The binder in this study covered a mostly helical face of a toxin from Desulfovibrionaceae. Two helical stretches lay beneath it, with a short strand at one edge, and together they presented a mixture of hydrophobic and charged side chains. The binder was a nanobody of 124 residues that reached this surface with its three loops, CDR1, CDR2 and CDR3.

Target sequence: MAKVRITAAAKAHLLDIWAYTEAAWGASQADVYLKDIGAAFDRLAHTPHLGKARPEIHNDYRSLPVKIHVIFYTVTNSATNSVTFVNIIGVLHAKMDVAGRI

Starting nanobody: QVQLVESGGGSVQAGGSLRLSCAASGSTDSIFMMAWFRQAPGKGREGVAVIIARTFYADAVKGRFTISQDNAKNTLYLQMNSLKPEDTAMYYCAAATRVSSVSRILAPETYQYWGQGTQVTVSS

The two are predicted to dock like this:
């Protein structure tokens, strides 16, 4: 199983998603939505290459859709420790142009 | 596996200040958020302050307490100013590695890792 690491930018994205969802549908639904994103991170920990390769954005980037958002991430391997990392770079709305945002 | 060790507790007169520290070690890259909790005798643990990408505070401490962190040292801080006797409690550092609800970030069940606590005593 890979270890999930979340960048500061991705943490800020998650808080903004919660705030937007809370305003639209209330705190309970916003928490459920955030847990759905967290469950997708767990899926990536089990299967790091599950997401689509996105070389048009960056050679190492992959993406995985969750509801109306898209997780952008990289996979790195530590040769020294034989540990795989899933690095969550961002979580952006599916309609956003990702250039310059990640 | 995350280990948390608090320090900086002590006794102080009302109106005084203290700075608590929490040293984190182990798999610190996996931490999603960190928090300070407190527990007065005979009471449950209550959330005091949380840091993720932004800071959040319990109403009772807003404007008096400041949470901060130094990522280079893997250390979380709580600056406590204008201390009151009501702030007397055991203070705990906590960390969560799961993405969870934002509405429950001041609730102890949201956190997976805990320090042993440091005592703060405020006399009148």

Every structure and binding outcome described here came from computation, and none was measured in an experiment. Residues are numbered sequentially along each chain, not by an antibody convention. Mutations always refer to the nanobody, and each candidate was built from, and compared with, the best design so far.

The first candidate carried Asp29Glu in CDR1, where the aspartate lay against target Arg5 and formed a salt bridge with it. The mutation was predicted to be neutral and was not kept. The longer glutamate still touched Arg5, reached target Phe85 and moved its salt bridge to target Lys3. Trading one positive partner for another probably left little net gain.

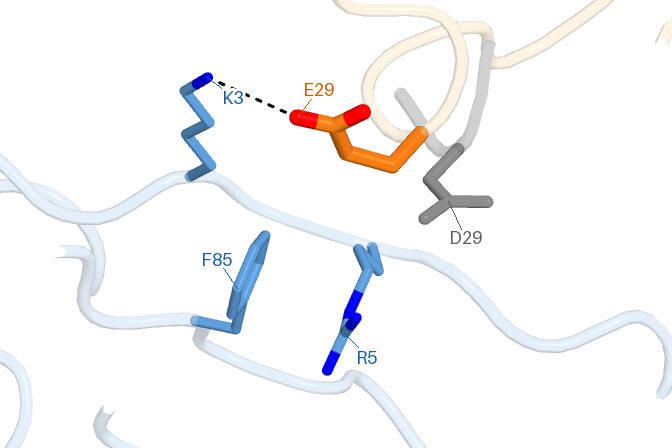
Asp29Glu near target Lys3, Arg5 and Phe85, with the old side chain in gray, the new one in orange and target residues in blue. Dashes in these pictures mark polar contacts in a single prediction; the discussion ignores those that don't recur across predictions.

Next came Val99Tyr in CDR3. The valine sat against a largely hydrophobic patch formed by target Leu14, Leu34, Gly38 and Phe41. By the model, this candidate was less likely to bind, so valine stayed. Tyrosine met the same residues, and nanobody Ser103 gained contact with target Trp18, but the backbone hydrogen bonds from nanobody Val102 and Ser103 to target Asp31 disappeared. Accommodating this particular ring may have shifted the rest of the loop.

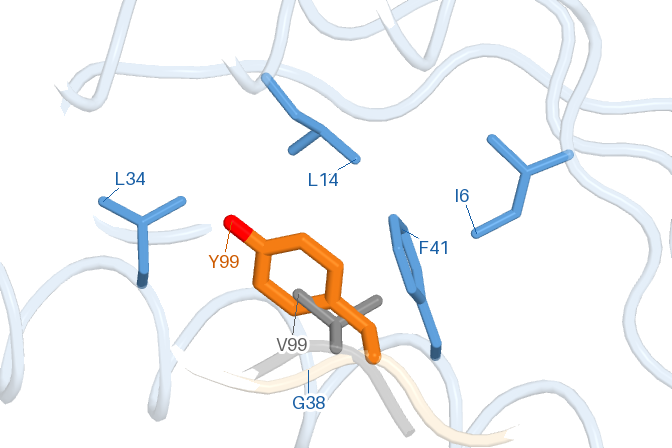
Val99Tyr among target Ile6, Leu14, Leu34, Gly38 and Phe41.

Farther along CDR3, Val102Leu replaced a valine that touched target Leu15 and Trp18 and made a backbone hydrogen bond to target Asp31. This was predicted to be advantageous, and the candidate became the best design so far. Leucine preserved those interactions and also reached target Leu34. Its extra carbon and more distant branch point probably let it span the hydrophobic space between the helices.

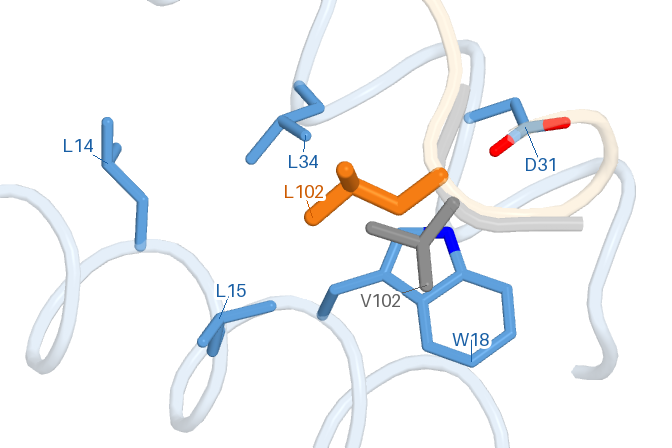
Val102Leu with target Leu14, Leu15, Trp18, Asp31 and Leu34.

The following candidate combined Ile31Leu with Val99Trp. Nanobody Ile31, in CDR1, made a backbone hydrogen bond to target Lys11, while Val99 now touched only target Leu34 and Phe41. The pair was predicted to be beneficial, and both mutations were carried forward. Leu31 kept the backbone bond. Trp99 covered target Leu14, Leu34, Gly38 and Phe41 and hydrogen-bonded to the Leu34 backbone, although nanobody Leu102 lost touch with target Leu15. Tryptophan offers a broad nonpolar face and a ring NH, which might suit this patch better than tyrosine's shape and hydroxyl. Neither mutation was tested alone, however, so the gain could not be assigned to either.

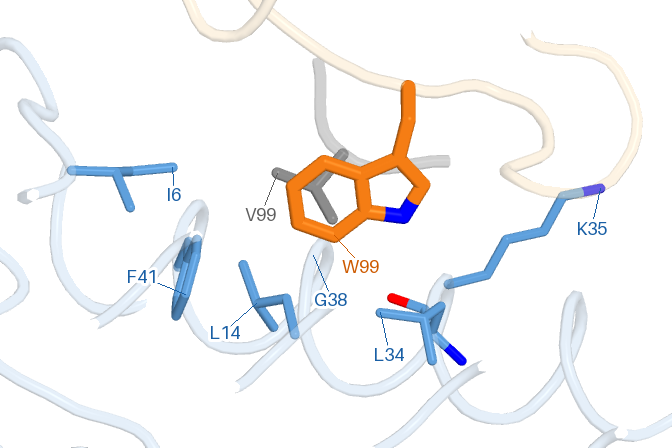
Val99Trp against target Ile6, Leu14, Leu34, Lys35, Gly38 and Phe41.

Ser30Ala removed the hydroxyl from a CDR1 serine that only grazed target Lys3, Val4 and Arg5. It was predicted to be tolerated, and the best design so far was unchanged. Alanine remained in faint contact with Val4 and Arg5, and elsewhere nanobody Arg98 gained a hydrogen bond to the backbone of target Gly38. Both small side chains were probably too short to contribute much.

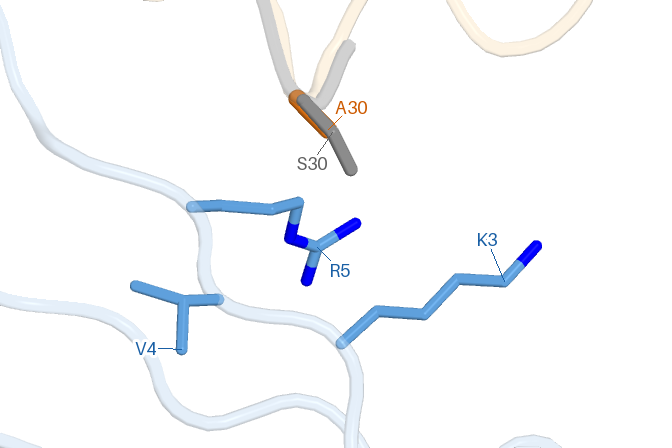
Ser30Ala beside target Lys3, Val4 and Arg5.

Leu102Val then restored the original residue at a position where leucine touched target Trp18 and Leu34 and bonded through its backbone to target Asp31. The model made this candidate far less likely to bind, and leucine was retained. Valine held only the Trp18 contact. Nanobody Trp99 also lost its hydrogen bond to Leu34, and Ser103 lost contact with Trp18. These wider losses suggested that leucine helped seat the whole loop.

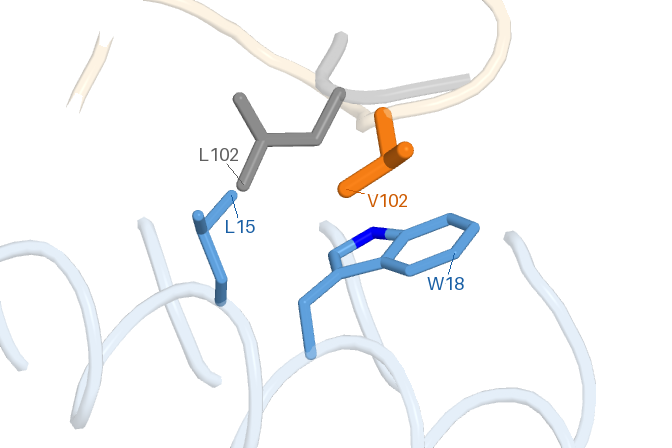
Leu102Val near target Leu15 and Trp18, with the earlier binder superimposed on the new pose.

Another candidate paired Ile52Trp with Leu102Val. In CDR2, Ile52 rested against target Lys11 and Leu15, and Leu102 had its contacts with target Trp18, Leu34 and Asp31. The combination was predicted to be strongly deleterious and was set aside. Trp52 kept isoleucine's partners and added a hydrogen bond to the Lys11 backbone, but Val102 again touched only Trp18, and nanobody Arg54 lost its salt bridge to target Asp16. Since Leu102Val alone had carried a large predicted penalty, the result said little about tryptophan, except that it did not rescue the design.

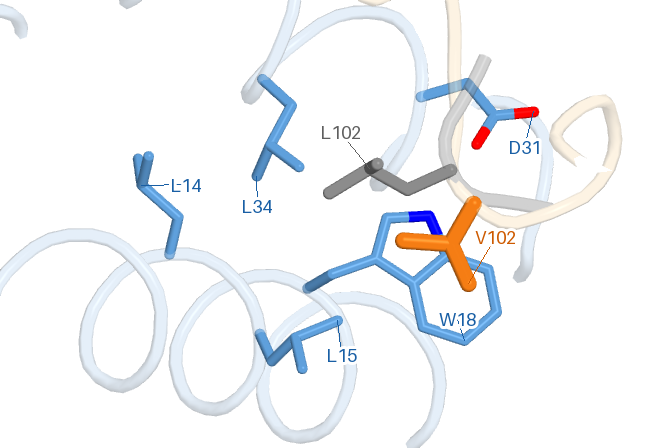
Leu102Val among target Leu14, Leu15, Trp18, Asp31 and Leu34.

Leu31Tyr altered the CDR1 residue whose link to the target was a backbone hydrogen bond with Lys11. The prediction was that it would be damaging, so leucine remained. Tyrosine kept that bond and added no contact, while nearby nanobody Asp29 lost both its packing and its salt bridge with target Arg5. A side chain can matter without touching the target, and this ring may have changed how CDR1 lay.

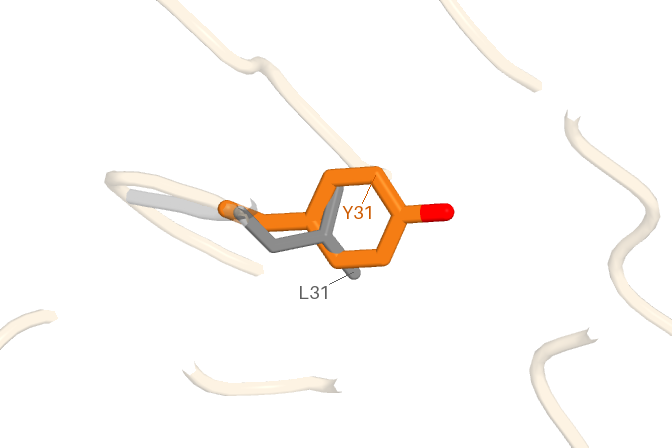
Leu31Tyr, with no target residue close enough to be drawn.

Ala53Gly was tried together with Leu102Val. Ala53, in CDR2, nestled against target Lys11 and Ala12, while Leu102 engaged target Trp18, Leu34 and Asp31. This candidate was much less likely to bind, by the model, and neither mutation was adopted. Gly53 only brushed Lys11, and Val102 kept just a faint contact with Asp31. Nanobody Trp99 lost its hydrogen bond to Leu34, and Ser103 lost its Trp18 contact and its backbone bond to Asp31. Both mutations removed nonpolar bulk, but the valine alone could account for a large drop, leaving glycine's share unknown.

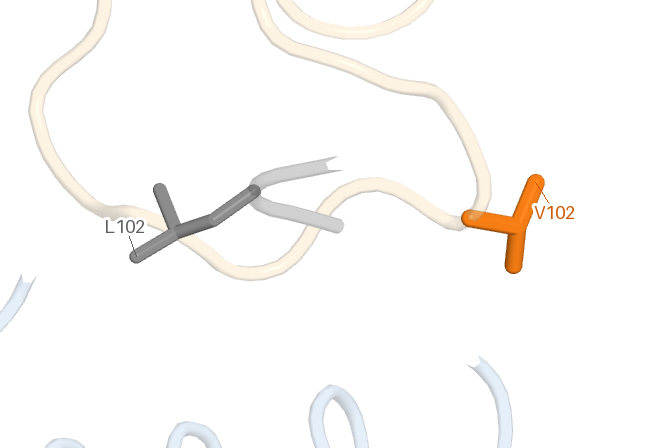
Leu102Val with the earlier binder superimposed on the new pose and no target residue near enough to show.

Ile52Leu exchanged the isoleucine lying against target Lys11 and Leu15 for its isomer. It was predicted to be deleterious and was dropped. Leucine touched the same residues, and nanobody Trp99 even gained contact with target Ile6, so the contacts did not explain the result. One possibility was that isoleucine's branch next to the backbone gave a closer fit.

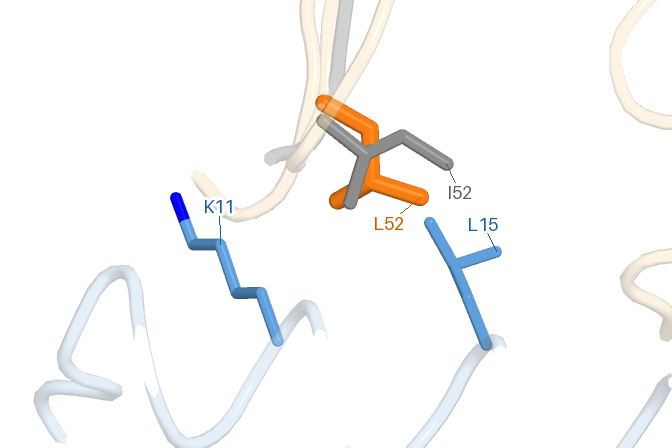
Ile52Leu next to target Lys11 and Leu15.

Asp29Glu was then tested on the current background, in which the aspartate still lay against target Arg5 and formed a salt bridge with it. Once again the mutation was predicted to be neutral, and aspartate stayed. Glutamate touched target Arg5 and Phe85 but this time made no salt bridge, hinting that an ion pair here was worth little.

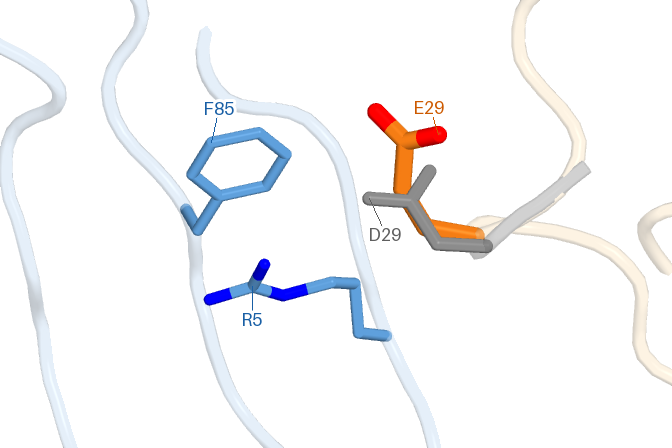
Asp29Glu with target Arg5 and Phe85.

Ala53Phe put an aromatic ring in place of the methyl group that met target Lys11 and Ala12. The change was predicted to be severely damaging and was rejected. Phenylalanine kept those contacts and reached target Leu15, but its neighbours gave way. Nanobody Ile52 lost Lys11, and Arg54 lost both Leu15 and its salt bridge to target Asp16. The ring probably needed more room than was available and pushed CDR2 off the helix.

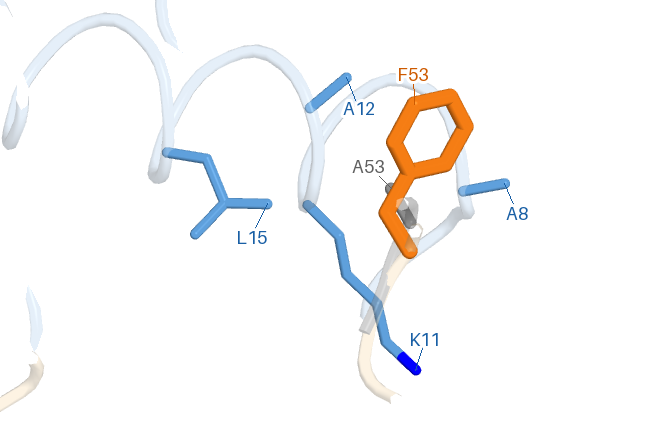
Ala53Phe against target Ala8, Lys11, Ala12 and Leu15.

The next candidate joined Asp29Asn with Ser103Ala. Asp29 made its salt bridge to target Arg5, while Ser103 touched target Trp18 and hydrogen-bonded to target Asp31 through both backbone and side chain. Together the mutations were predicted to be tolerated, and they were not carried forward. Asn29 still touched Arg5 and Ala103 still touched Trp18, but the salt bridge and those hydrogen bonds were gone. Polar interactions must compete with water, which may explain why losing them cost so little, though opposing effects of the two mutations could not be excluded.

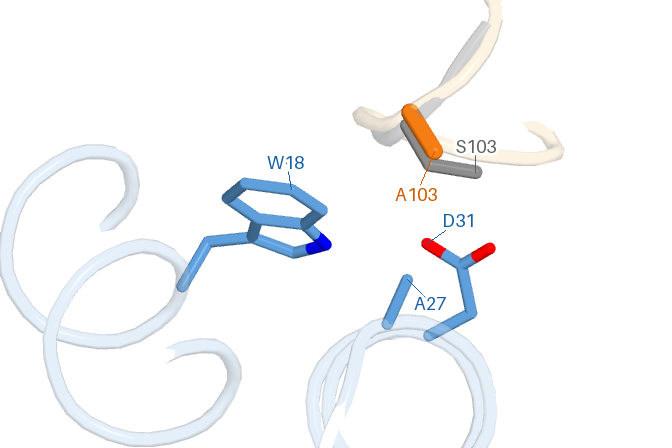
Ser103Ala near target Trp18, Ala27 and Asp31.

Ser30Met revisited the serine that skimmed target Lys3, Val4 and Arg5. By the model, this candidate was more likely to bind, and it became the best design so far. Methionine settled against Lys3. A lysine has a hydrocarbon stem beneath its charged tip, and the long, flexible methionine could probably reach that surface where serine and alanine could not.

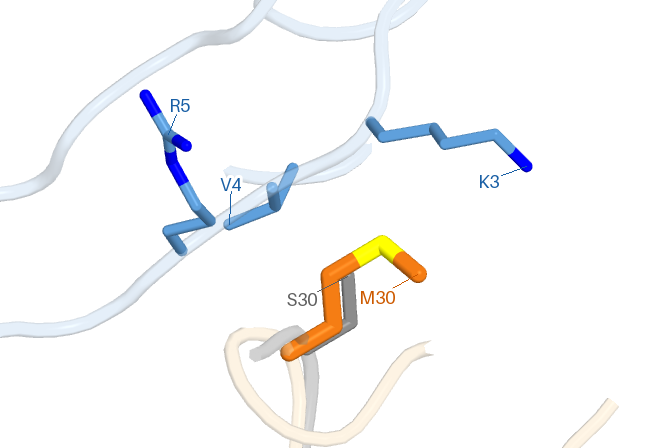
Ser30Met alongside target Lys3, Val4 and Arg5.

Arg54Gly removed a CDR2 side chain that lay across target Leu15 and formed a salt bridge with target Asp16. It was predicted to be damaging, so arginine was kept. Glycine had only a glancing contact with Leu15 and no way to pair with Asp16. The cost could have come from lost packing, lost charge or a more flexible backbone.

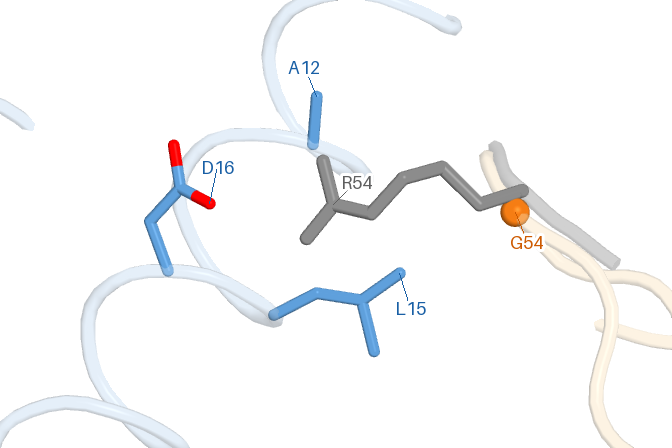
Arg54Gly by target Ala12, Leu15 and Asp16.

In CDR1, Phe32Asn replaced a ring that contacted target Ile6 and Lys11, at a position that also made a backbone hydrogen bond to Lys11. The model rated this candidate far less likely to bind, and it was discarded. Asparagine touched only Lys11 and lacked the backbone bond. Nanobody Trp99 picked up Lys11 but lost target Leu34 and Gly38, including its hydrogen bond. The phenylalanine therefore seemed both to cover nonpolar surface and to hold the tryptophan in place.

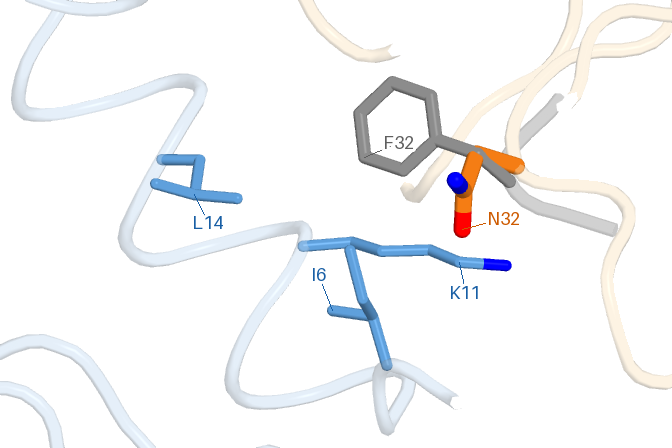
Phe32Asn with target Ile6, Lys11 and Leu14.

Ile52Met offered an unbranched side chain where isoleucine met target Lys11 and Leu15. This was predicted to be highly deleterious, and isoleucine stayed. Methionine retained Lys11 but lost Leu15. Taken with the leucine result, this suggested that the site depended on isoleucine's compact shape and that hydrophobicity alone was not enough.

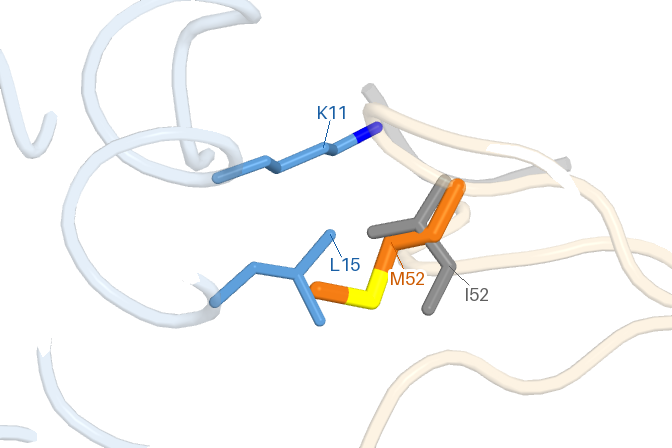
Ile52Met near target Lys11 and Leu15.

Arg98Tyr and Ser101Gln were introduced together in CDR3. Arg98 formed a salt bridge with target Asp42, and Ser101 hydrogen-bonded to target Asp31. The resulting candidate was less likely to bind, by the model, and was not kept. Tyr98 found no lasting contact with the target, while Gln101 touched Asp31 without the hydrogen bond. Each aspartate had lost a complementary partner, which plausibly explained the decline, but the two effects could not be separated.

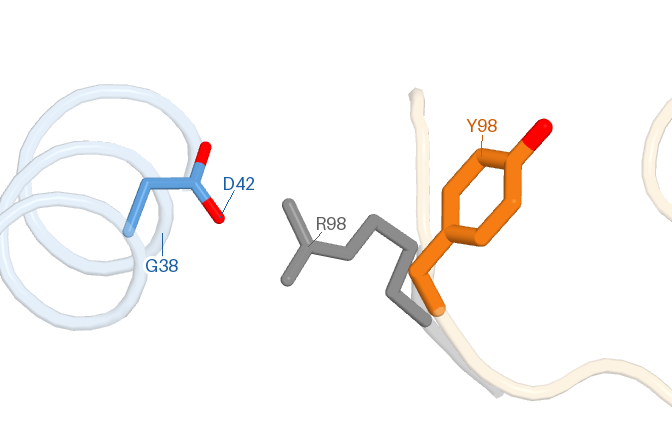
Arg98Tyr near target Gly38 and Asp42.

Phe56Tyr added a hydroxyl to the CDR2 ring that rested against target Leu15. The mutation was predicted to be neutral, and phenylalanine remained. Tyrosine made only slight contact with Leu15, suggesting that close packing at this position contributed little.

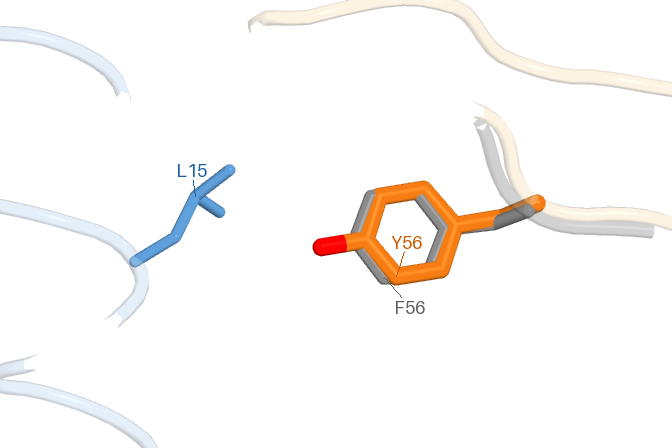
Phe56Tyr beside target Leu15.

The best design overall was the one reached with Ser30Met, which also carried Ile31Leu, Val99Trp and Val102Leu. It was predicted to be far more likely to bind than the starting nanobody, and its interface was modelled with confidence.

Final nanobody: QVQLVESGGGSVQAGGSLRLSCAASGSTDMLFMMAWFRQAPGKGREGVAVIIARTFYADAVKGRFTISQDNAKNTLYLQMNSLKPEDTAMYYCAAATRWSSLSRILAPETYQYWGQGTQVTVSS

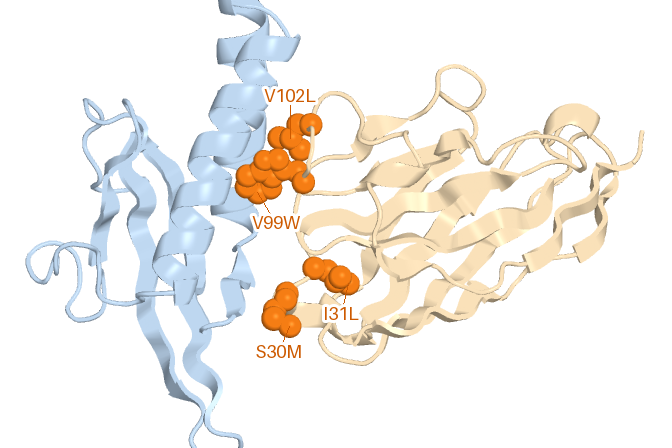
The whole final complex, with the target in pale blue, the nanobody in pale orange and the side chains that differ from the start as orange spheres.

The predictions favored a binder that covered this target's hydrophobic surface with well-fitted side chains. On the nanobody, that meant leucine at 102 against target Trp18 and Leu34, phenylalanine at 32 against Ile6 and Lys11, and isoleucine at 52 against Lys11 and Leu15. Tryptophan at 99 spanned target Leu14, Leu34, Gly38 and Phe41, although its predicted benefit was seen only together with leucine at 31. Position 53 suited a small alanine, and position 30 a methionine long enough to reach target Lys3.

Around that core, the predictions favored keeping nanobody Arg54 opposite target Asp16, and keeping Arg98 and Ser101, tested only as a pair, opposite target Asp42 and Asp31. Positions 29, 56 and 103 accepted the modest changes tried. They argued against valine at 102, asparagine at 32, leucine or methionine at 52, glycine at 54, phenylalanine at 53 and tyrosine at 31 or 99. Added bulk was favored where it reached more of the target while leaving the neighbouring residues largely in place.